# Tuning a nanobody against a cysteine peptidase inhibitor

The target was the inhibitor of cysteine peptidase from *Hazenella coriacea*.

Target sequence: MEEPNEEKIFKLSNKLSPITKVDFTMLILNQTDHGKTIQLKLQDRIQLKLTENPSTGYTWLEEITPRIDIVKLEHEEIVPNHSTSGGQSTHQWIFQAVKPGRKMLRFVYQRPWVKSVTGQENVFEISIVITNR

Starting nanobody, numbered sequentially along the chain: QVQLVESGGGSVQAGGSLRLSCAASGVSSRLIMMGWFRQAPGKQREFVAAIRVSTGYPYYADSVKGRFTITRDNAKNTMYLQMDSLKPEDTAVYYCNALVFDPNYRRENYWGQGTQVTVSS

Predicted structure:
Amino acid sequence: MEEPNEEKIFKLSNKLSPITKVDFTMLILNQTDHGKTIQLKLQDRIQLKLTENPSTGYTWLEEITPRIDIVKLEHEEIVPNHSTSGGQSTHQWIFQAVKPGRKMLRFVYQRPWVKSVTGQENVFEISIVITNR
Amino acid sequence: QVQLVESGGGSVQAGGSLRLSCAASGVSSRLIMMGWFRQAPGKQREFVAAIRVSTGYPYYADSVKGRFTITRDNAKNTMYLQMDSLKPEDTAVYYCNALVFDPNYRRENYWGQGTQVTVSS
Repeated sequence: MEEPNEEKIFKLSNKLSPITKVDFTMLILNQTDHGKTIQLKLQDRIQLKLTENPSTGYTWLEEITPRIDIVKLEHEEIVPNHSTSGGQSTHQWIFQAVKPGRKMLRFVYQRPWVKSVTGQENVFEISIVITNR
Repeated sequence: QVQLVESGGGSVQAGGSLRLSCAASGVSSRLIMMGWFRQAPGKQREFVAAIRVSTGYPYYADSVKGRFTITRDNAKNTMYLQMDSLKPEDTAVYYCNALVFDPNYRRENYWGQGTQVTVSS
């Protein structure tokens, strides 16, 4: 059994250049935040963590992602959950607020070769509201 | 236009290995995932393996996990399926698939023509 490495969290903070101190918020979200409206200021970040079981062929697919947008995708990663033997993984995104406005982020949990699922049990969505600092 | 060309199919004895390749061309939009599917005579097409382009993360059907390995060469837009410890039940036509995010933010699937894999006892 191996626990998450706290050093990795510390190393990420160090990569953000500790000499240039910028006070901004990183909000950590998961499945329980479905349907919420998230208030952000410019340069704030969200880290979205959704679980998936890759052995089933199901994965989270971003449904609406305009490239000219009020948020910028900075990082995407899928991390196996070593504390479970069932093959569960955490799909993570980091988005940065880069422009004032309002946008819905919507993700669907499906097999990629199947048409979009319309059932709410396979959907994660949040509304992002970004204002000036 | 997205075009997918499979290669590397053939015949082997049980326990043998084959390596499939799928070259993607004409991708003008964001390529999200590439994958392998197979169809045996009289059966429905089934999922084998896939790889998410943004992360390199692989996905496998339970029936092939531990025996097959999917990889991708980012520079060439080419996906590979290394098939080891092959069994007669792996006999099928293998199809390459690509999931692409088009300029109108719709997801579309493209399919290759298939390559035959035959595993004899």

Every structure and binding outcome here was predicted rather than measured.

## Design 1: R52I/F101Y/Y105W

On this prediction, R52I/F101Y/Y105W would make binding far weaker than in the starting nanobody. The binder's R52, in CDR2, had formed a salt bridge with target E76 and hydrogen bonds with target T59 and the W60 backbone, none of which an isoleucine side chain can make. In CDR3, F101 had grazed the target, while Y105 had rested on target T65 and P66 and hydrogen-bonded to the R67 backbone. The variant could not be placed reliably, so its contacts were unknown. The starting nanobody remained the current lead.

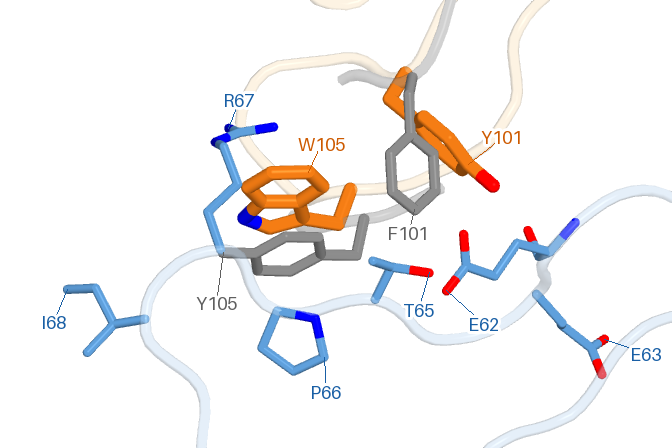
Y105W and F101Y laid onto the starting pose near target E63, T65, P66 and R67, with old side chains gray, new ones orange and target residues blue. Here and below, any dashes link polar atoms that lie close in one sampled model; only those that persist from model to model count as bonds in the text.

## Design 2: Y57F/L99F/F101Q

Here was the call for Y57F/L99F/F101Q: predicted binding was up. Removing the hydroxyl at CDR2 position 57 cost a hydrogen bond to target S89, but the ring still lay against the target's nonpolar P54, I78 and P80. In CDR3, F99 kept leucine's contacts with target L61 and P112, and Q101 settled against target I64, although binder R107 left target L61. No mutation could be credited alone, and all three were carried forward in the new lead.

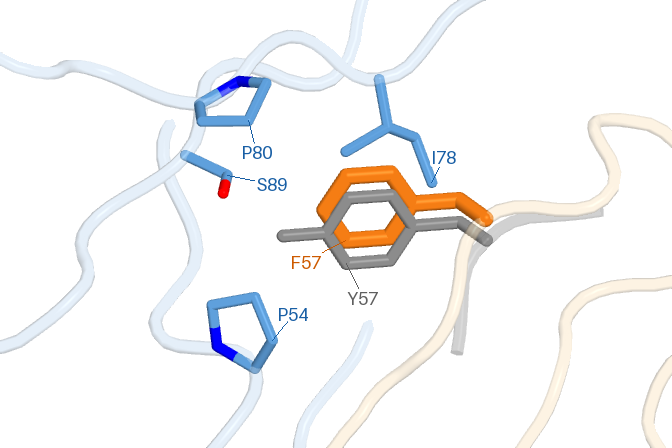
Y57F beside target P54, I78, P80 and S89.

## Design 3: I32R/F99V

In silico, I32R/F99V lowered affinity for the target. Arginine at CDR1 position 32 only brushed the surface, as isoleucine had. V99 kept target P112 but lost L61, suggesting that valine was too short to span this hydrophobic pair. Binder Y105 also lost target P66. The current lead stood.

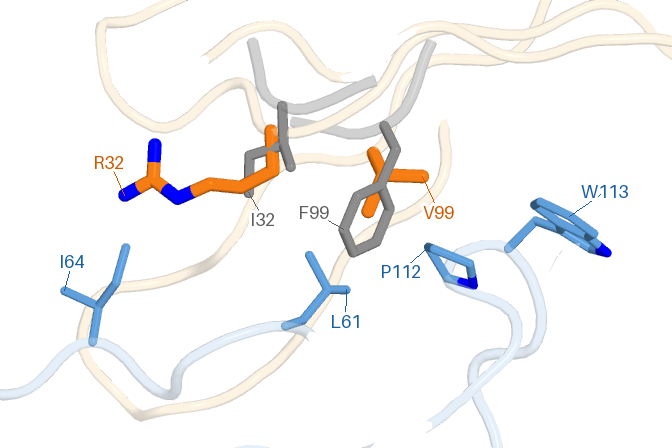
F99V and I32R with target L61, I64, P112 and W113.

## Design 4: Y105G/R107F

Compared with the current lead, the binder carrying Y105G/R107F showed essentially no change in predicted affinity. Glycine gave up the CDR3 tyrosine's packing against target I64, T65 and P66. F107 traded arginine's hydrogen bond to the target's E62 backbone for nonpolar contact with L61. Either that gain offset the losses or the lost contacts mattered little. Neither mutation was kept.

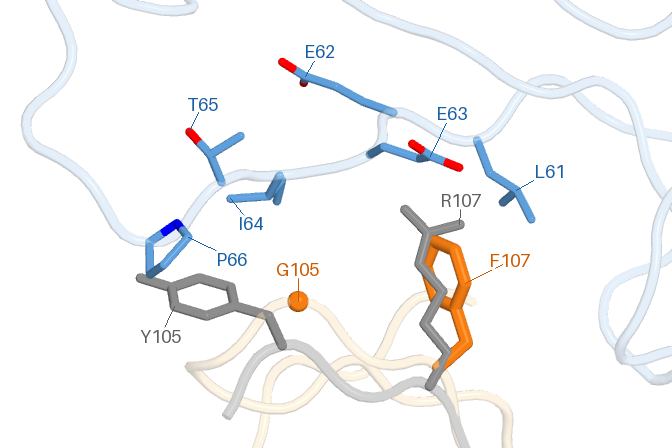
R107F and Y105G along target residues L61 to P66.

## Design 5: R52I/T55L

R52I/T55L was predicted to make binding far weaker. Binder T55 had sat against target E76 and E77, but without a reliable model of the complex, leucine's fit could not be judged. As in design 1, the likeliest cause was the loss of binder R52, whose long, positively charged side chain suited the target's acidic E76. The current lead was unchanged.

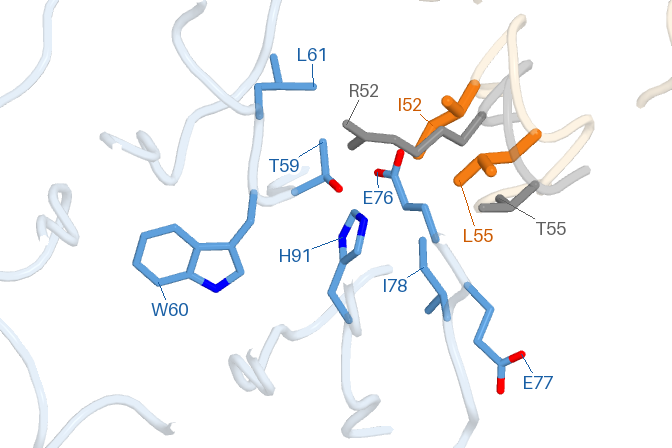
R52I and T55L near target T59, W60, E76, E77 and H91.

## Design 6: F99L/Q101L

The call for F99L/Q101L was that predicted binding stayed about flat. L99 reached target L61 and P112 just as phenylalanine had, and L101 took over glutamine's contact with target I64. Both positions seemed to tolerate a swap that preserved packing. Added contacts, including a hydrogen bond from binder D62 to target S55, brought no clear benefit, and the current lead was retained.

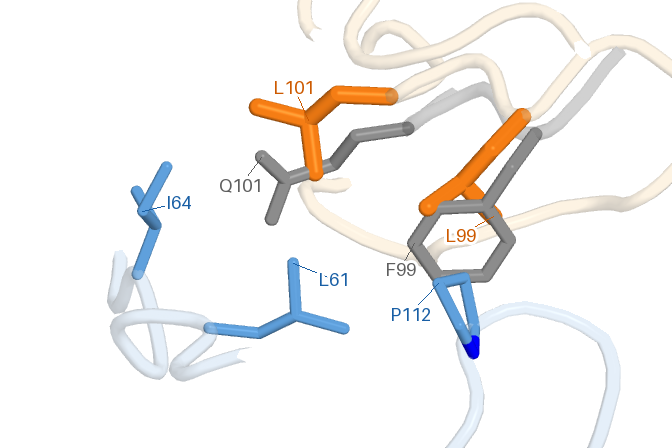
F99L and Q101L with target L61, I64 and P112.

## Design 7: F57M/Y59F/N109T

In silico, F57M/Y59F/N109T sharply lowered affinity. M57 held target I78 but lost P54 and P80, prolines that tend to pair well with aromatic rings. F59, in CDR2, still packed but lacked the hydroxyl that had hydrogen-bonded to target E52 and T59. In CDR3, T109 lost asparagine's hydrogen bond to the target's P112 backbone and its contact with W113. Any of these losses could have contributed, and the mutations were dropped.

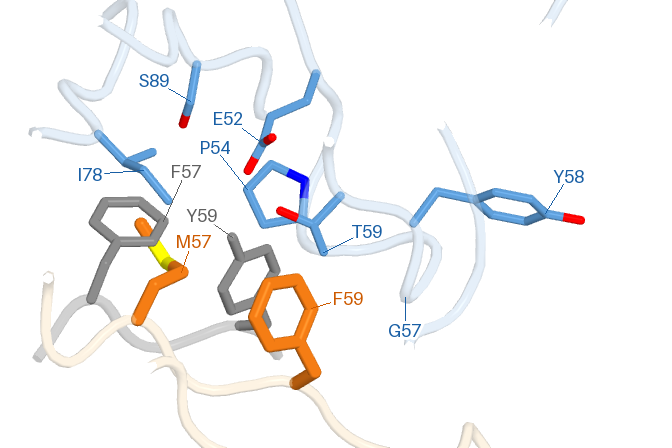
Y59F and F57M among target E52, P54, T59 and I78.

## Design 8: R107G/N109G

Against the current lead, the binder carrying R107G/N109G showed a loss of predicted affinity. Neither glycine kept a stable contact, so the hydrogen bonds to the target backbone at E62 and P112 vanished, along with packing against target W113. Binder Y105 also slipped off target T65 and P66, perhaps because the glycines loosened CDR3. The pair was not kept.

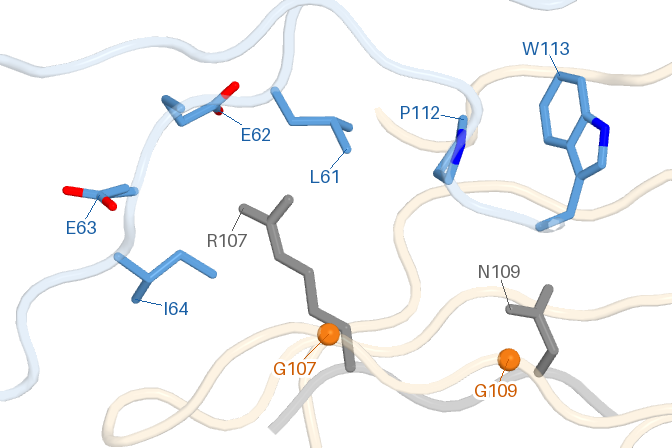
R107G and N109G near target L61, E62, P112 and W113.

## Design 9: I32K/F99I/N109E

On this prediction, I32K/F99I/N109E would make binding much weaker. K32 found no lasting partner, and I99 touched target P112 and W113 but, like valine, missed L61. E109 merely skimmed target W113, and unlike asparagine, a charged glutamate side chain cannot donate a hydrogen bond to the target's P112 carbonyl. The losses at 99 and 109 plausibly added up. The current lead stayed.

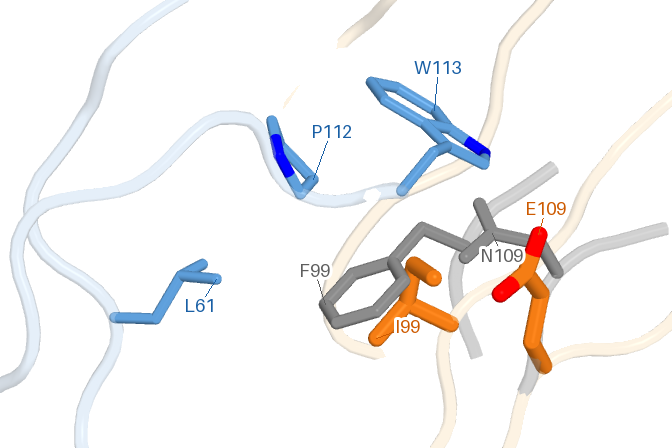
F99I and N109E beside target L61, P112 and W113.

## Design 10: R52F/S54Y/Y59K

Here was the call for R52F/S54Y/Y59K: predicted binding was far down. The mutations replaced the polar core of CDR2, where R52 and S54 had engaged target E76 and Y59 had hydrogen-bonded to target E52 and T59. No trustworthy pose emerged to show the new contacts, though the result echoed the earlier replacements of binder R52. Nothing was carried forward.

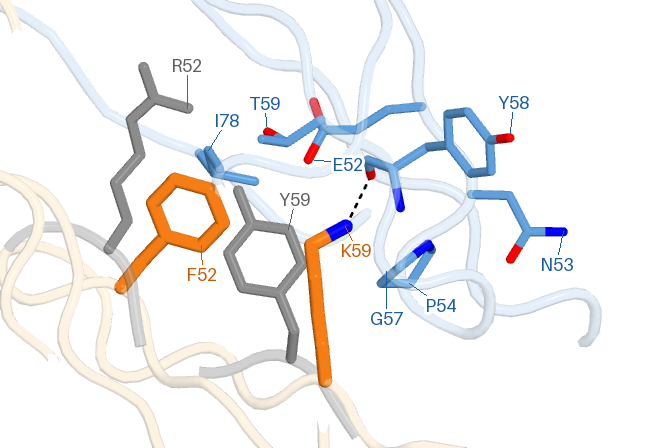
Y59K and R52F with target E52, P54, T59 and I78.

## Design 11: Y59N/F99N/R107S

In silico, Y59N/F99N/R107S greatly reduced affinity. N59 still touched target P54 but appeared too short to reach E52 and T59. N99 gained a hydrogen bond to the target's P112 backbone while losing hydrophobic L61. S107 gave up the bond to the target's E62 backbone, which binder Q101 picked up. The new bonds apparently did not cover the losses, and the current lead held.

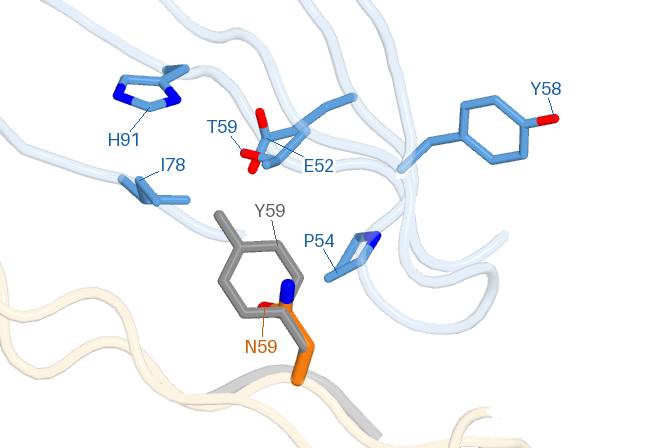
Y59N near target E52, P54, T59 and I78.

## Design 12: F57Y/F99W/R107K

Relative to the current lead, the binder carrying F57Y/F99W/R107K showed a large loss of predicted affinity. Y57 regained its hydrogen bond to target S89 but lost P80. W99 kept target L61 and P112 and added a bond to the P112 backbone, while K107 lost the bond to target E62. These trades did not readily explain so large a drop. Tryptophan's bulk may have shifted the fit, since framework F47 and W111 lost contact with target G57 and W113, respectively. The design was set aside.

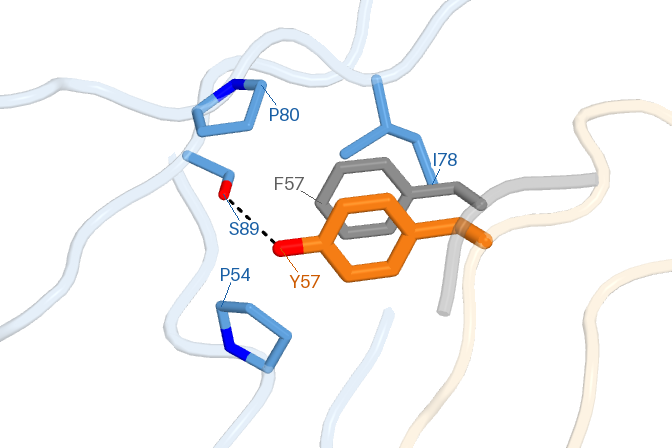
F57Y beside target P54, I78, P80 and S89.

## Design 13: Y59R/F99W/R107E

Y59R/F99W/R107E was predicted to make binding far weaker. R59 looked well matched, forming a salt bridge with target E52 and hydrogen bonds with target T59 and the Y58 backbone, though it lost tyrosine's packing on T59. W99 behaved as before. E107 made no stable contact, possibly repelled by target E62 and E63, and binder Y105 lost its packing. A new salt bridge was not enough, and the current lead remained.

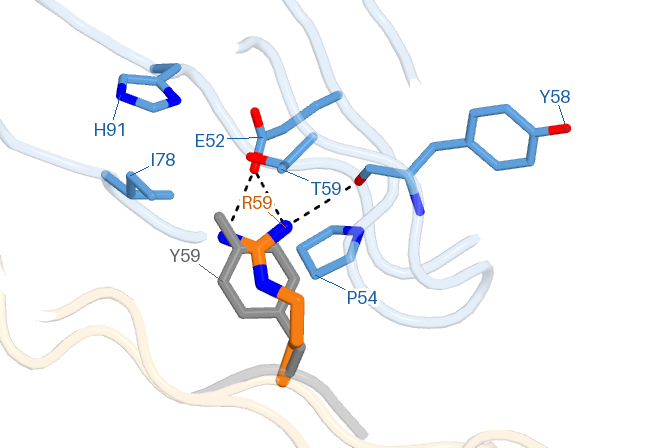
Y59R among target E52, P54, Y58 and T59.

## Design 14: R30H/I32V/S54L

The call for R30H/I32V/S54L was that predicted binding went down. CDR1 positions 30 and 32 made at most glancing contact before and after. That left S54L as the likeliest cause, since leucine could not replace serine's hydrogen bond to target E76. Neighboring binder T55 also lost target E77. These mutations were discarded.

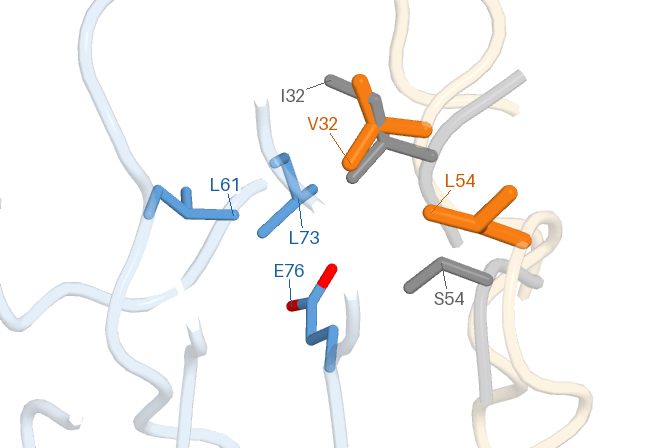
S54L and I32V with target L61, L73 and E76.

## Design 15: L31I/T55V

In silico, L31I/T55V raised affinity for the target. CDR1 position 31 had no stable contact with either side chain. At 55, valine replaced threonine's hydroxyl with a methyl, keeping target E76 and E77 and adding hydrophobic I78. Binder R52 shifted its packing from target H91 to I78, and framework F47 gained target T56. T55V seemed the likelier contributor, though it was never tested alone. Both mutations joined the lead.

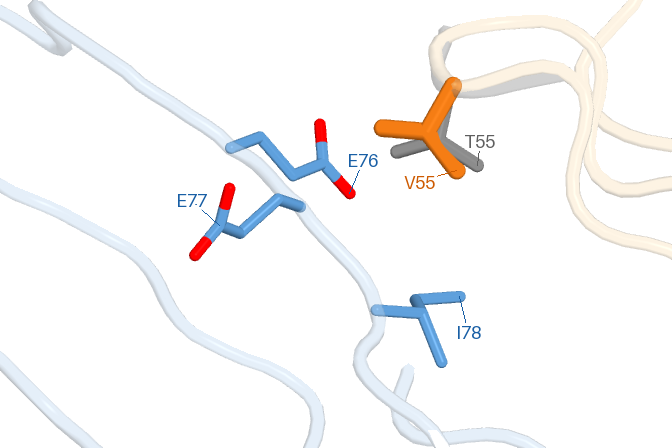
T55V beside target E76, E77 and I78.

## The best design

Design 15 was best overall, carrying L31I/T55V/Y57F/L99F/F101Q. Its interface was modeled with confidence, and it was predicted to bind far better than the starting nanobody.

Final sequence: QVQLVESGGGSVQAGGSLRLSCAASGVSSRIIMMGWFRQAPGKQREFVAAIRVSVGFPYYADSVKGRFTITRDNAKNTMYLQMDSLKPEDTAVYYCNAFVQDPNYRRENYWGQGTQVTVSS

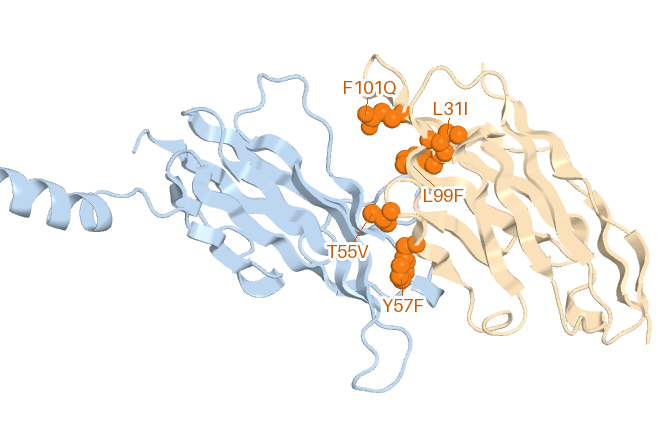
The whole final complex, with the target pale blue, the binder pale orange and side chains that differ from the start as orange spheres.

## What this target wants

Because mutations always came in groups, these preferences are inferences. The predictions favored a polar core in the binder's CDR2: arginine at 52 and serine at 54 for target E76, and tyrosine at 59 for target E52 and T59. Beside it, they favored nonpolar valine at 55 and phenylalanine at 57, both against target I78.

In CDR3, they favored leucine or phenylalanine at 99, spanning target L61 and P112, and glutamine or leucine at 101 against target I64. Asparagine at 109 suited the target's P112 backbone and W113, which framework F37, F47 and W111 also contacted. Binder positions 105 and 107 tolerated a joint change to glycine and phenylalanine.

The predictions argued against replacing binder R52, S54, Y59 or N109, and against giving position 99 either bulky tryptophan or a side chain that misses target L61. Extra hydrogen bonds did not rescue designs that made those changes.